Designing a minibinder for an adenine-specific DNA methyltransferase

How does a helical binder grip a surface where greasy isoleucines lie among charged side chains and polar backbone groups? Burying hydrocarbon is generally favorable, but a polar group that gives up its water needs another partner. That is the problem posed by this site on a site-specific DNA-methyltransferase (adenine-specific).

Target sequence: MQKIINIDWNIGIKSVAEGSVDLVLTDPPYGINYRSNKRGKRHKKMQNDNNLDWLDKWVIELKRVCKNEAHLYVFCSWHNVEVFKFFLGKEFRIKNILIWEKENHGTGDLKGDYAPKYEMIIFCSNGSKKLNGKRDCNILKSAKTKNNNHPTEKPVDLISYLIEKSTDPGDLVLDTFGGSCSTAIASKQTGRNCIVFEIEVDYCNNGRKNLAGASKRLF

Starting minibinder, 86 residues: MTEAERKIKRARELAAEILRLVEAGEKKTPNDKQLLKIIDLYVELSDTLDQVDEDPGAIRMLPIVDNFRKRIYRLFAALEAKKAAQ

Folding the sequences together gives this model.
Amino acid sequence: MQKIINIDWNIGIKSVAEGSVDLVLTDPPYGINYRSNKRGKRHKKMQNDNNLDWLDKWVIELKRVCKNEAHLYVFCSWHNVEVFKFFLGKEFRIKNILIWEKENHGTGDLKGDYAPKYEMIIFCSNGSKKLNGKRDCNILKSAKTKNNNHPTEKPVDLISYLIEKSTDPGDLVLDTFGGSCSTAIASKQTGRNCIVFEIEVDYCNNGRKNLAGASKRLF
Amino acid sequence: MTEAERKIKRARELAAEILRLVEAGEKKTPNDKQLLKIIDLYVELSDTLDQVDEDPGAIRMLPIVDNFRKRIYRLFAALEAKKAAQ
């Protein structure tokens, strides 16, 4: 069962039972306001108490809903990894930072910086939950996605890989920032249950359409 | 009755119950337990309608769901403000 719920995560998560979630897999939009800032104001916004309070509440709720043996994958960037590590580390054991190496680099500052080619994934555990399959390196490669319904869409194959490394069929995956809802699609394809919260109605509608078209893979 | 008709009937029952509880919460700010009940019913309504998303009855209910979500946001904010004042 994959549920895409159009609601703010902070309200929707109240409906998630304590100790029920096997895996949190999510891409929070924490850095979205950086482009509205001048450079000095970016530092000022990072010091905003409301931003810190939001993250603290988020991690507390994640801890409440996670099983004693659970994994978390939190997408982030080098711009905000230290903030997410700090708050997640209050409640979870930080195990690794995975590097998702994209096939093509981004644009960025053409004259003054290196071209960006990766994203970061903070890997956390609650308890001592083991990974499935053989031991893989923390640098992951993924093929280009052909579906771009969401500007920052993560490839379904990448999400499916993470789900399969951390869960068994029938387990529950939670995504508090659904975006393109790739987590729901990957959960359906891998035979996992999923709850996705997404505040934007258009993203929910597109995600539900794509989810209806996705096939469950047997084994 | 068809499975789709059964689900639409259930969705209408959920909507009626949510409406009563939301209207009550707008008169007197709900406590945590009352707000949780509203959220649980909203999630069930959303999931029930998603299962029959092409049915005309389900499509006609979508504005009602949007209205409930916005009112739930206001109830949640009101409860949080009340807690912060204490």

The site comprises the target's N-terminal strand (Gln2 to Asn6), the loop and helix that follow it, and a helix near the C-terminus that carries Arg208. The binder faces it with its second and third helices. All structures and outcomes here are computed, from predicted complexes assessed where the two proteins meet, and none is measured. Each mutant is compared with the parent sequence, meaning the best design up to that point.

1. Q: On the binder's second helix, Asp40 grazes target Ser15 and Asp50 forms a salt bridge with target Arg208. What does D40L/D50S do?
A: Predicted binding is reduced, and the parent sequence stays. Leu40 rests against Ser15, but Ser50 hardly reaches Arg208, and binder Tyr73 loses its contact and hydrogen bond with target Asp8. The missing salt bridge may contribute, though the two changes are not tested separately.

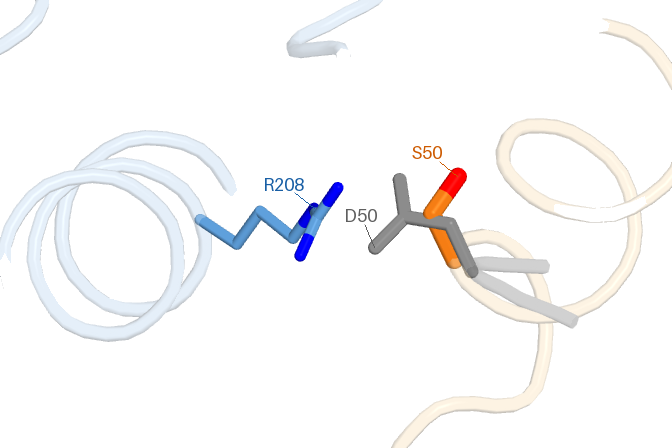
The D50S change beside target Arg208, with the old side chain in gray, the new one in orange and the target in blue. Each close-up shows one of several predicted models, with close polar atoms joined by dashes; the text follows the consensus of the predictions, so the two can differ.

2. Q: Asp53, in a binder loop, makes no lasting contact with the target. How does D53Q fare?
A: Predicted binding is improved, and this mutant becomes the parent sequence. Gln53 lies against target Arg208. Glutamine is one methylene longer than aspartate, and that reach probably lets the loop join the interface.

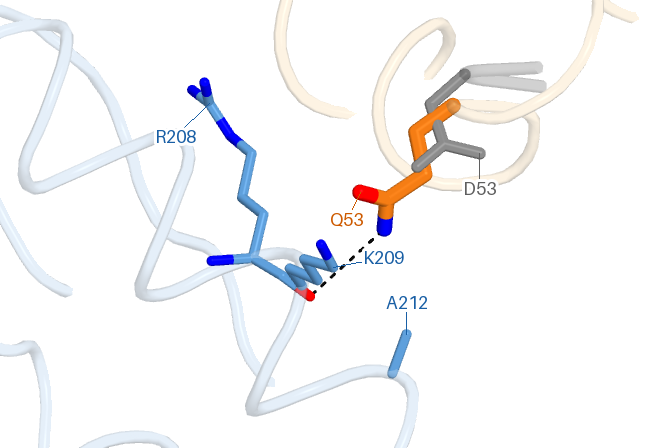
D53Q with target Arg208, Lys209 and Ala212.

3. Q: Binder Tyr42, on the second helix, touches target Ile7 and hydrogen-bonds to the Asn6 backbone. Binder Tyr73, on the third, touches target Asp8 and Ile11 and bonds to the Asp8 backbone. What follows from Y42L/Y73M?
A: The mutant is far less likely to bind, by the model, and is set aside. It has no reliable placement on the target, so new contacts cannot be read. Neither replacement has a ring or a hydroxyl, which suggests that packing and hydrogen bonding suffer together.

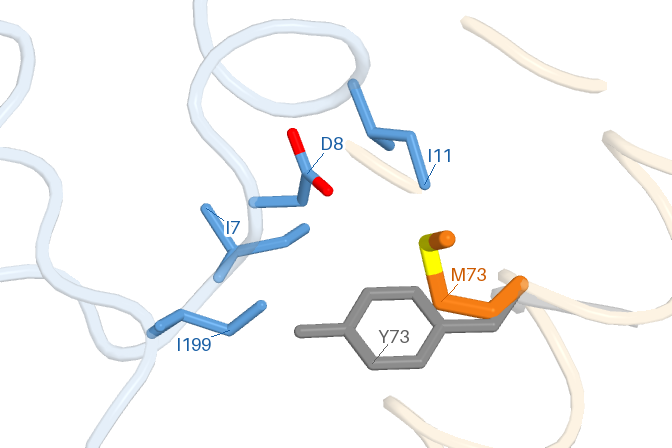
Y73M, laid onto the parent's pose, with target Ile7, Asp8, Ile11 and Ile199.

4. Q: Leu36, on the binder's second helix, leans on target Lys14, while Phe76, on its third, meets target Ile11. What is the effect of L36R/F76H?
A: Predicted binding is improved, and both changes are carried forward. His76 keeps the Ile11 contact, and Arg36 only brushes Lys14. These contacts do not explain the gain, and neither change can be credited alone.

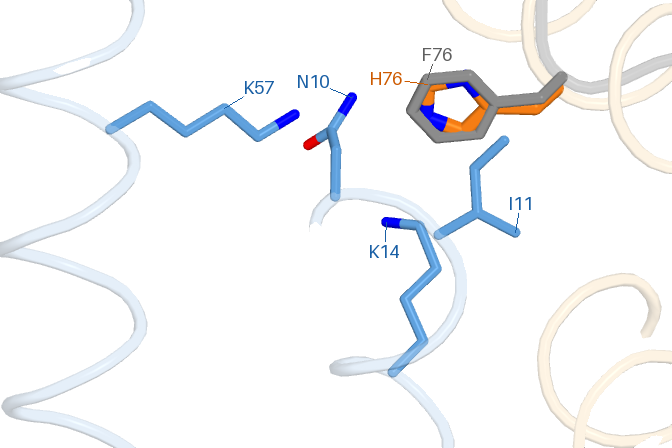
F76H with target Asn10, Ile11, Lys14 and Lys57.

5. Q: Binder Asp50 still pairs its negative charge with target Arg208. What happens with the neutral amide of D50Q?
A: By the model, this mutant is more likely to bind, and it becomes the parent sequence. Gln50 stays against Arg208 and hydrogen-bonds to the backbone of target Gln2 and Ile4. The salt bridge goes, as does a hydrogen bond from binder Ser46 to Arg208. An amide can both donate and accept hydrogen bonds, and its match to the strand's backbone appears to outweigh those losses.

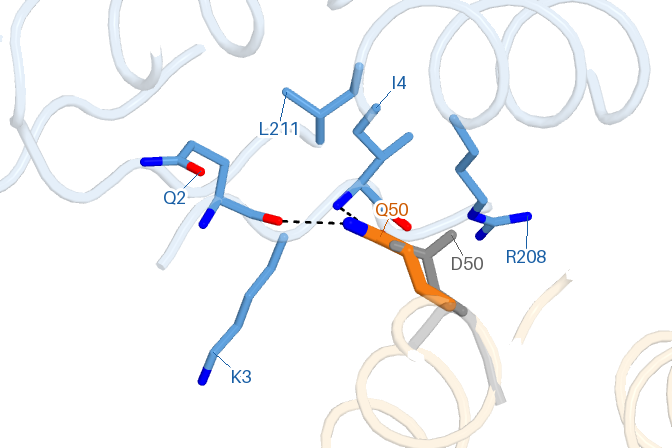
D50Q among target Gln2, Lys3, Ile4, Arg208 and Leu211.

6. Q: Asp47, on the binder's second helix, contacts target Lys3. Binder Gln53 touches target Arg208 and now also bonds to its backbone. How does D47E/Q53E compare?
A: Predicted binding is reduced, so neither change is kept. Glu47 gains a salt bridge with Lys3, and both it and binder Gln51 contact target Met1. Glu53 still touches Arg208 but loses the backbone bond, plausibly because a carboxylate has no hydrogen to donate. That loss may cost more than the new salt bridge returns.

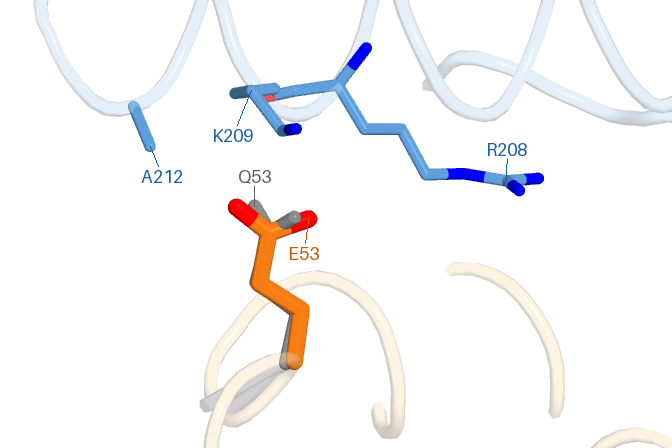
Q53E near target Arg208, Lys209 and Ala212.

7. Q: Gln51, on the binder's second helix, just skims target Met1. What does Q51H do?
A: Predicted binding is essentially unchanged, and Gln51 stays. His51 makes the same glancing contact, so this position probably contributes little with either residue.

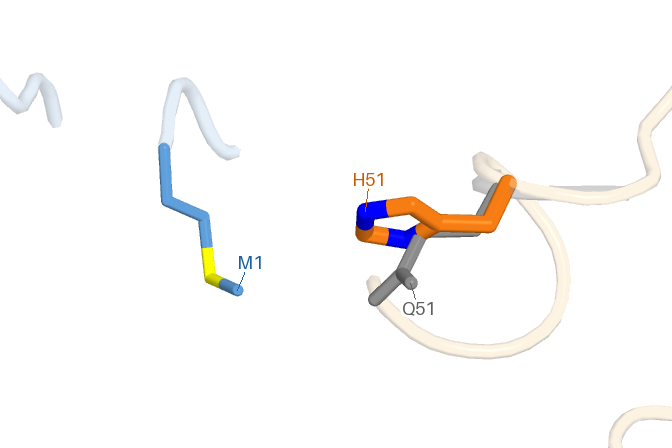
Q51H beside target Met1.

8. Q: On the binder's second helix, Ile39 sits against target Ile11 and Lys14, and Ser46 scarcely meets target Ile5. What comes of I39V/S46T?
A: The mutant is about as likely to bind, by the model, and is not adopted. Val39 keeps Ile11 and trades Lys14 for Gly12, Thr46 reaches Ile5, and binder Asp40 and Val43 gain contact with target Ser15. Both changes preserve the side chain's character, which may be why they are tolerated.

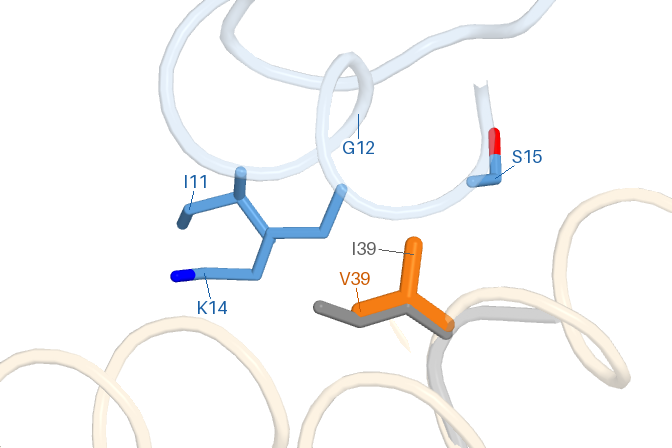
I39V with target Ile11, Gly12, Lys14 and Ser15.

9. Q: Arg69, on the binder's third helix, hydrogen-bonds to target Asn6 and lies along both Asn6 and Ile7. How does R69N fare?
A: Predicted binding holds about level, and the parent sequence stands. Asn69 bonds to the Asn6 backbone and binder Ser46 regains its bond to target Arg208, while binder Tyr73 lets go of target Ile7 and Asp8. The gains and losses may roughly cancel.

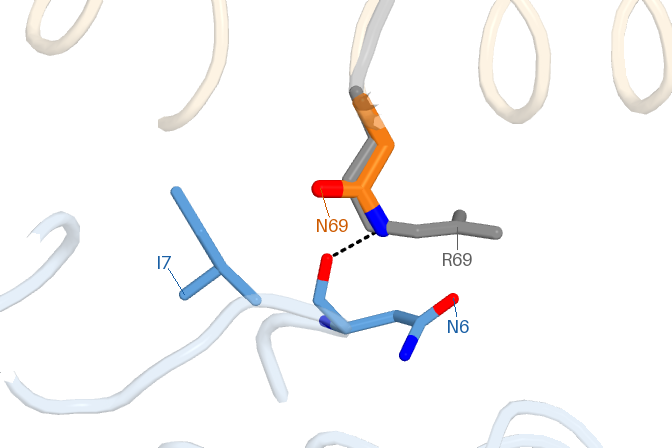
R69N next to target Asn6 and Ile7.

10. Q: Binder Ser46 grazes target Ile5, while binder Tyr73 covers target Ile7, Asp8 and Ile11 and bonds to the Asp8 backbone. What does S46T/Y73H bring?
A: Predicted binding is about unchanged, and the changes are left behind. Thr46 contacts Ile5. His73 loses Ile7 but keeps Asp8, Ile11 and the backbone bond, suggesting that a smaller polar ring can do much of tyrosine's work, at least alongside Thr46.

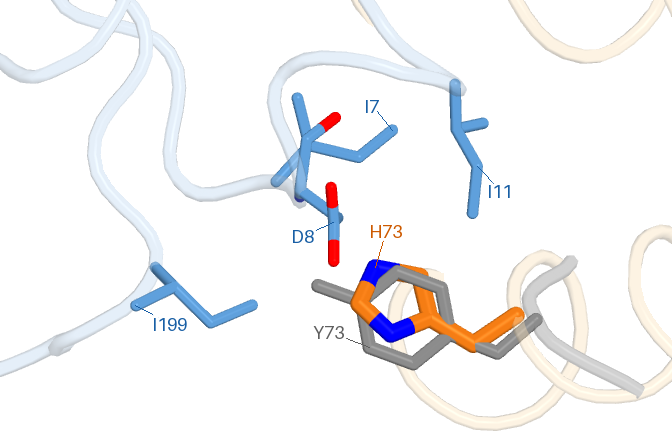
Y73H with target Ile7, Asp8, Ile11 and Ile199.

11. Q: Binder Ile39 contacts target Ile11 and Lys14, and binder Asp47 contacts target Lys3. What is the result of I39Q/D47M?
A: Predicted binding is greatly reduced, and the parent sequence is retained. The model finds no dependable bound arrangement. Placing a polar amide against hydrophobic Ile11 is a plausible cause, although Met47 may share the blame.

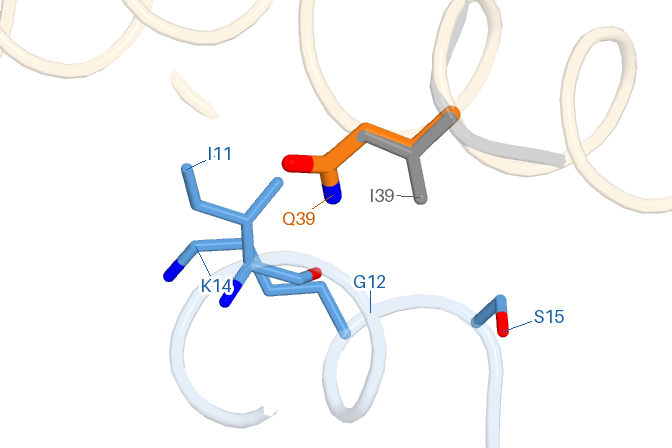
I39Q, laid onto the parent's pose, with target Ile11, Gly12, Lys14 and Ser15.

12. Q: Binder Asp47 is a small, acidic neighbor of target Lys3. What happens when D47F puts a ring there?
A: By the model, binding is about equally likely, and Asp47 remains. Phe47 touches Lys3 and also target Met1. The position seems not to require a charge, which points toward Gln39 as the larger problem in the previous mutant, without proving it.

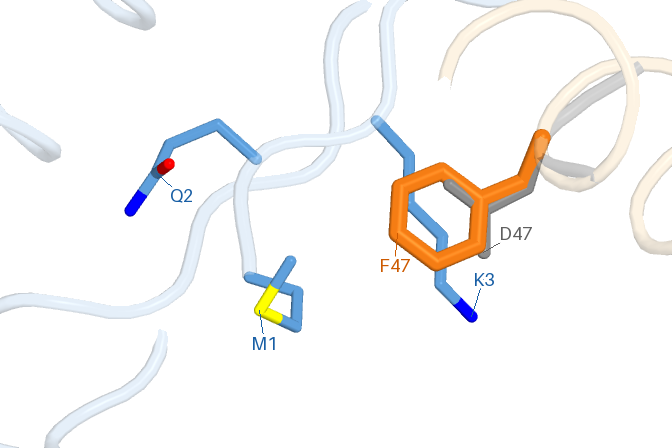
D47F with target Met1, Gln2 and Lys3.

13. Q: Binder Ile39 meets target Ile11 and Lys14, while binder Arg69 engages target Asn6 and Ile7. How does I39F/R69S compare?
A: Predicted binding is sharply reduced, and the mutant is dropped. Phe39 spreads across target Ile7, Ile11, Gly12 and Ser15, and Ser69 bonds to the Asn6 backbone. Binder Asp66 and Ile72 pick up target Val201 and Ile11, respectively. However, binder Tyr42 and Val43 lose target Ile5, and binder Tyr73 loses Ile7. The bulky ring may lever the central side chains out of place, though an effect of Ser69 cannot be excluded.

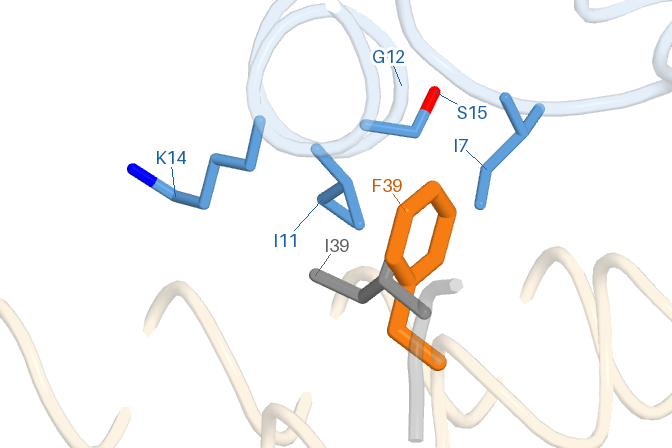
I39F among target Ile7, Ile11, Gly12, Lys14 and Ser15.

14. Q: Binder Gln50 bonds to the backbone of target Gln2 and Ile4 and touches Arg208. Ile72, on the binder's third helix, only brushes target Ile11. What does Q50A/I72R do?
A: This mutant is much less likely to bind, by the model, and neither change is kept. No trustworthy complex emerges. Alanine's side chain cannot make glutamine's hydrogen bonds, and Arg72 may bring a charge close to Ile11, so either or both could be responsible.

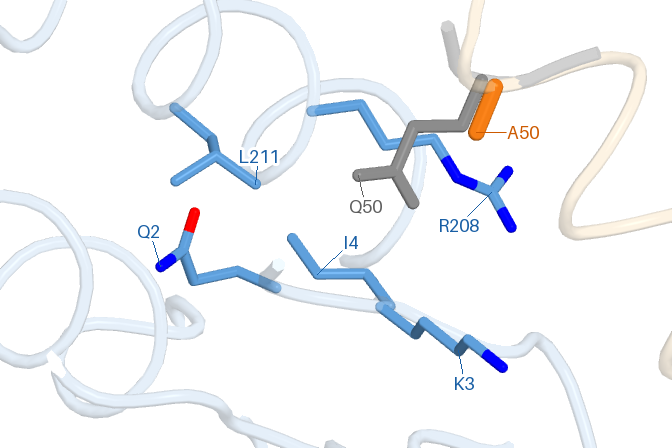
Q50A with target Gln2, Lys3, Ile4, Arg208 and Leu211.

15. Q: Binder His76 rests on target Ile11. What follows from the larger ring of H76W?
A: Predicted binding is much the same, so His76 stays. Trp76 touches target Asn10 as well as Ile11, and binder Ser46 bonds to target Arg208, but binder Tyr73 loses target Ile7 and Asp8. The larger ring seems to redistribute contact with no net benefit.

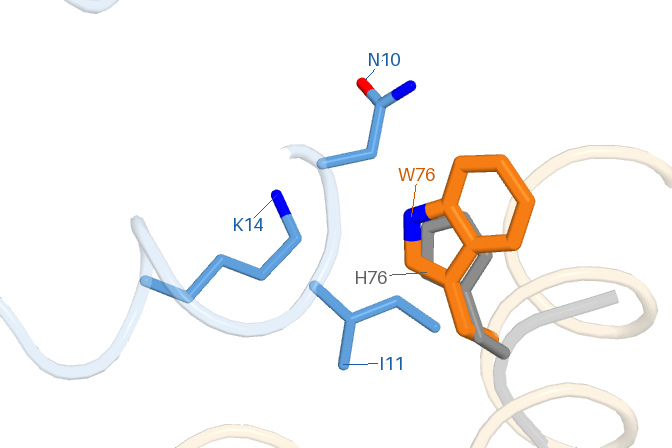
H76W beside target Asn10, Ile11 and Lys14.

16. Q: Binder Tyr42 lies over target Ile5 and Ile7 and hydrogen-bonds to the backbone of Asn6 between them. What is the effect of Y42V?
A: Predicted binding is greatly reduced, and Tyr42 is retained. Val42 makes no persistent contact with the target, though binder Asp40 gains one with target Ser15. Valine is probably too short to span the gap, and it has no hydroxyl. This single change suggests that losing Tyr42 also contributes to the result of Y42L/Y73M.

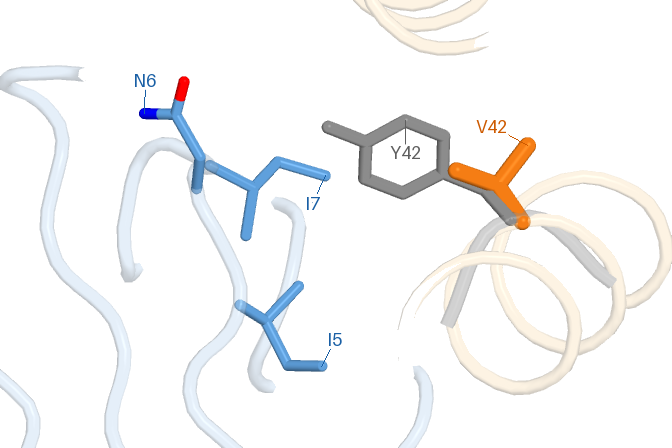
Y42V with target Ile5, Asn6 and Ile7.

17. Q: Val43, on the binder's second helix, touches target Ile5. How does V43I fare?
A: Predicted binding is effectively unchanged, and the parent sequence keeps Val43. Ile43 holds the Ile5 contact, binder Asp40 gains a hydrogen bond to target Ser15, and binder Tyr73 loses target Ile7. There appears to be room for an extra carbon but little reward for it.

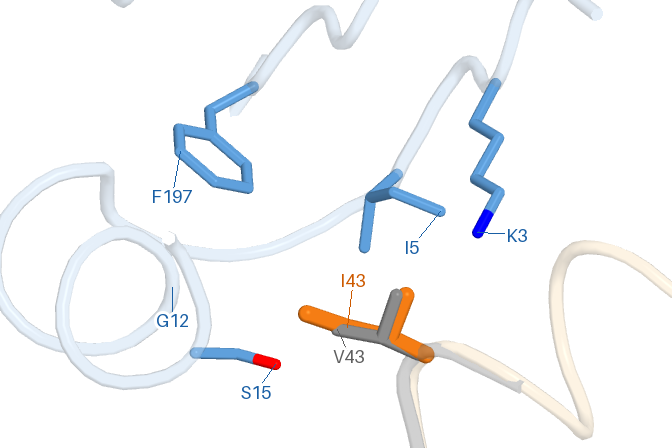
V43I with target Lys3, Ile5, Gly12, Ser15 and Phe197.

The best design in the series is mutant 5, which carries L36R/D50Q/D53Q/F76H. Its predicted binding is greatly improved over the start, and its interface is modelled with confidence. In that complex, binder Arg36 hydrogen-bonds to the backbone of target Lys14.

Final sequence: MTEAERKIKRARELAAEILRLVEAGEKKTPNDKQLRKIIDLYVELSDTLQQVQEDPGAIRMLPIVDNFRKRIYRLHAALEAKKAAQ

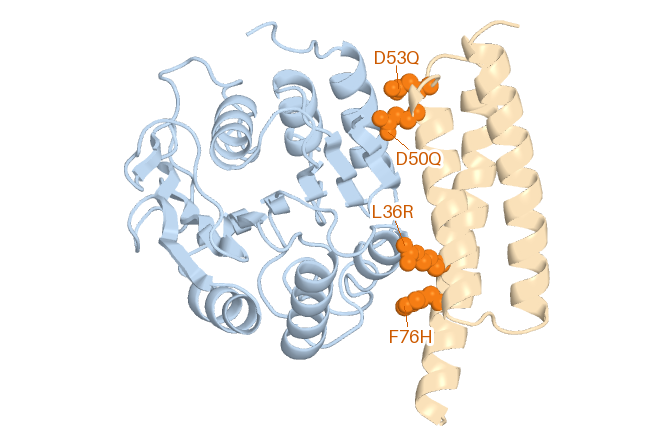
The whole final complex, with the target in pale blue, the binder in pale orange and the side chains that differ from the start as orange spheres.

The predictions favor a binder that covers the target's Ile5, Ile7 and Ile11 while hydrogen-bonding to nearby backbone. The clearest evidence, from single changes, supports three binder residues: Tyr42, with its ring on Ile5 and Ile7 and its bond to Asn6; Gln50, whose amide engages the target strand; and Gln53, which reaches target Arg208. At both 50 and 53, neutral glutamine is preferred to aspartate despite the neighboring positive charge.

Around these, the predictions favor a branched hydrophobic side chain, isoleucine or valine, at binder positions 39 and 43, and a ring able to hydrogen-bond at 73. Arg36 and His76 are favored as a pair. Positions 47, 51, 69 and 76 each accept a quite different residue with little predicted effect.

The predictions argue most directly against shrinking binder Tyr42. With less certainty, because the changes come in pairs, they also disfavor a polar or bulky aromatic residue at 39, a very short one at 50, glutamate at 53 and arginine at 72. An added contact or salt bridge is no assurance of better predicted binding, especially when backbone hydrogen bonds or the packing over Ile5 are lost in exchange.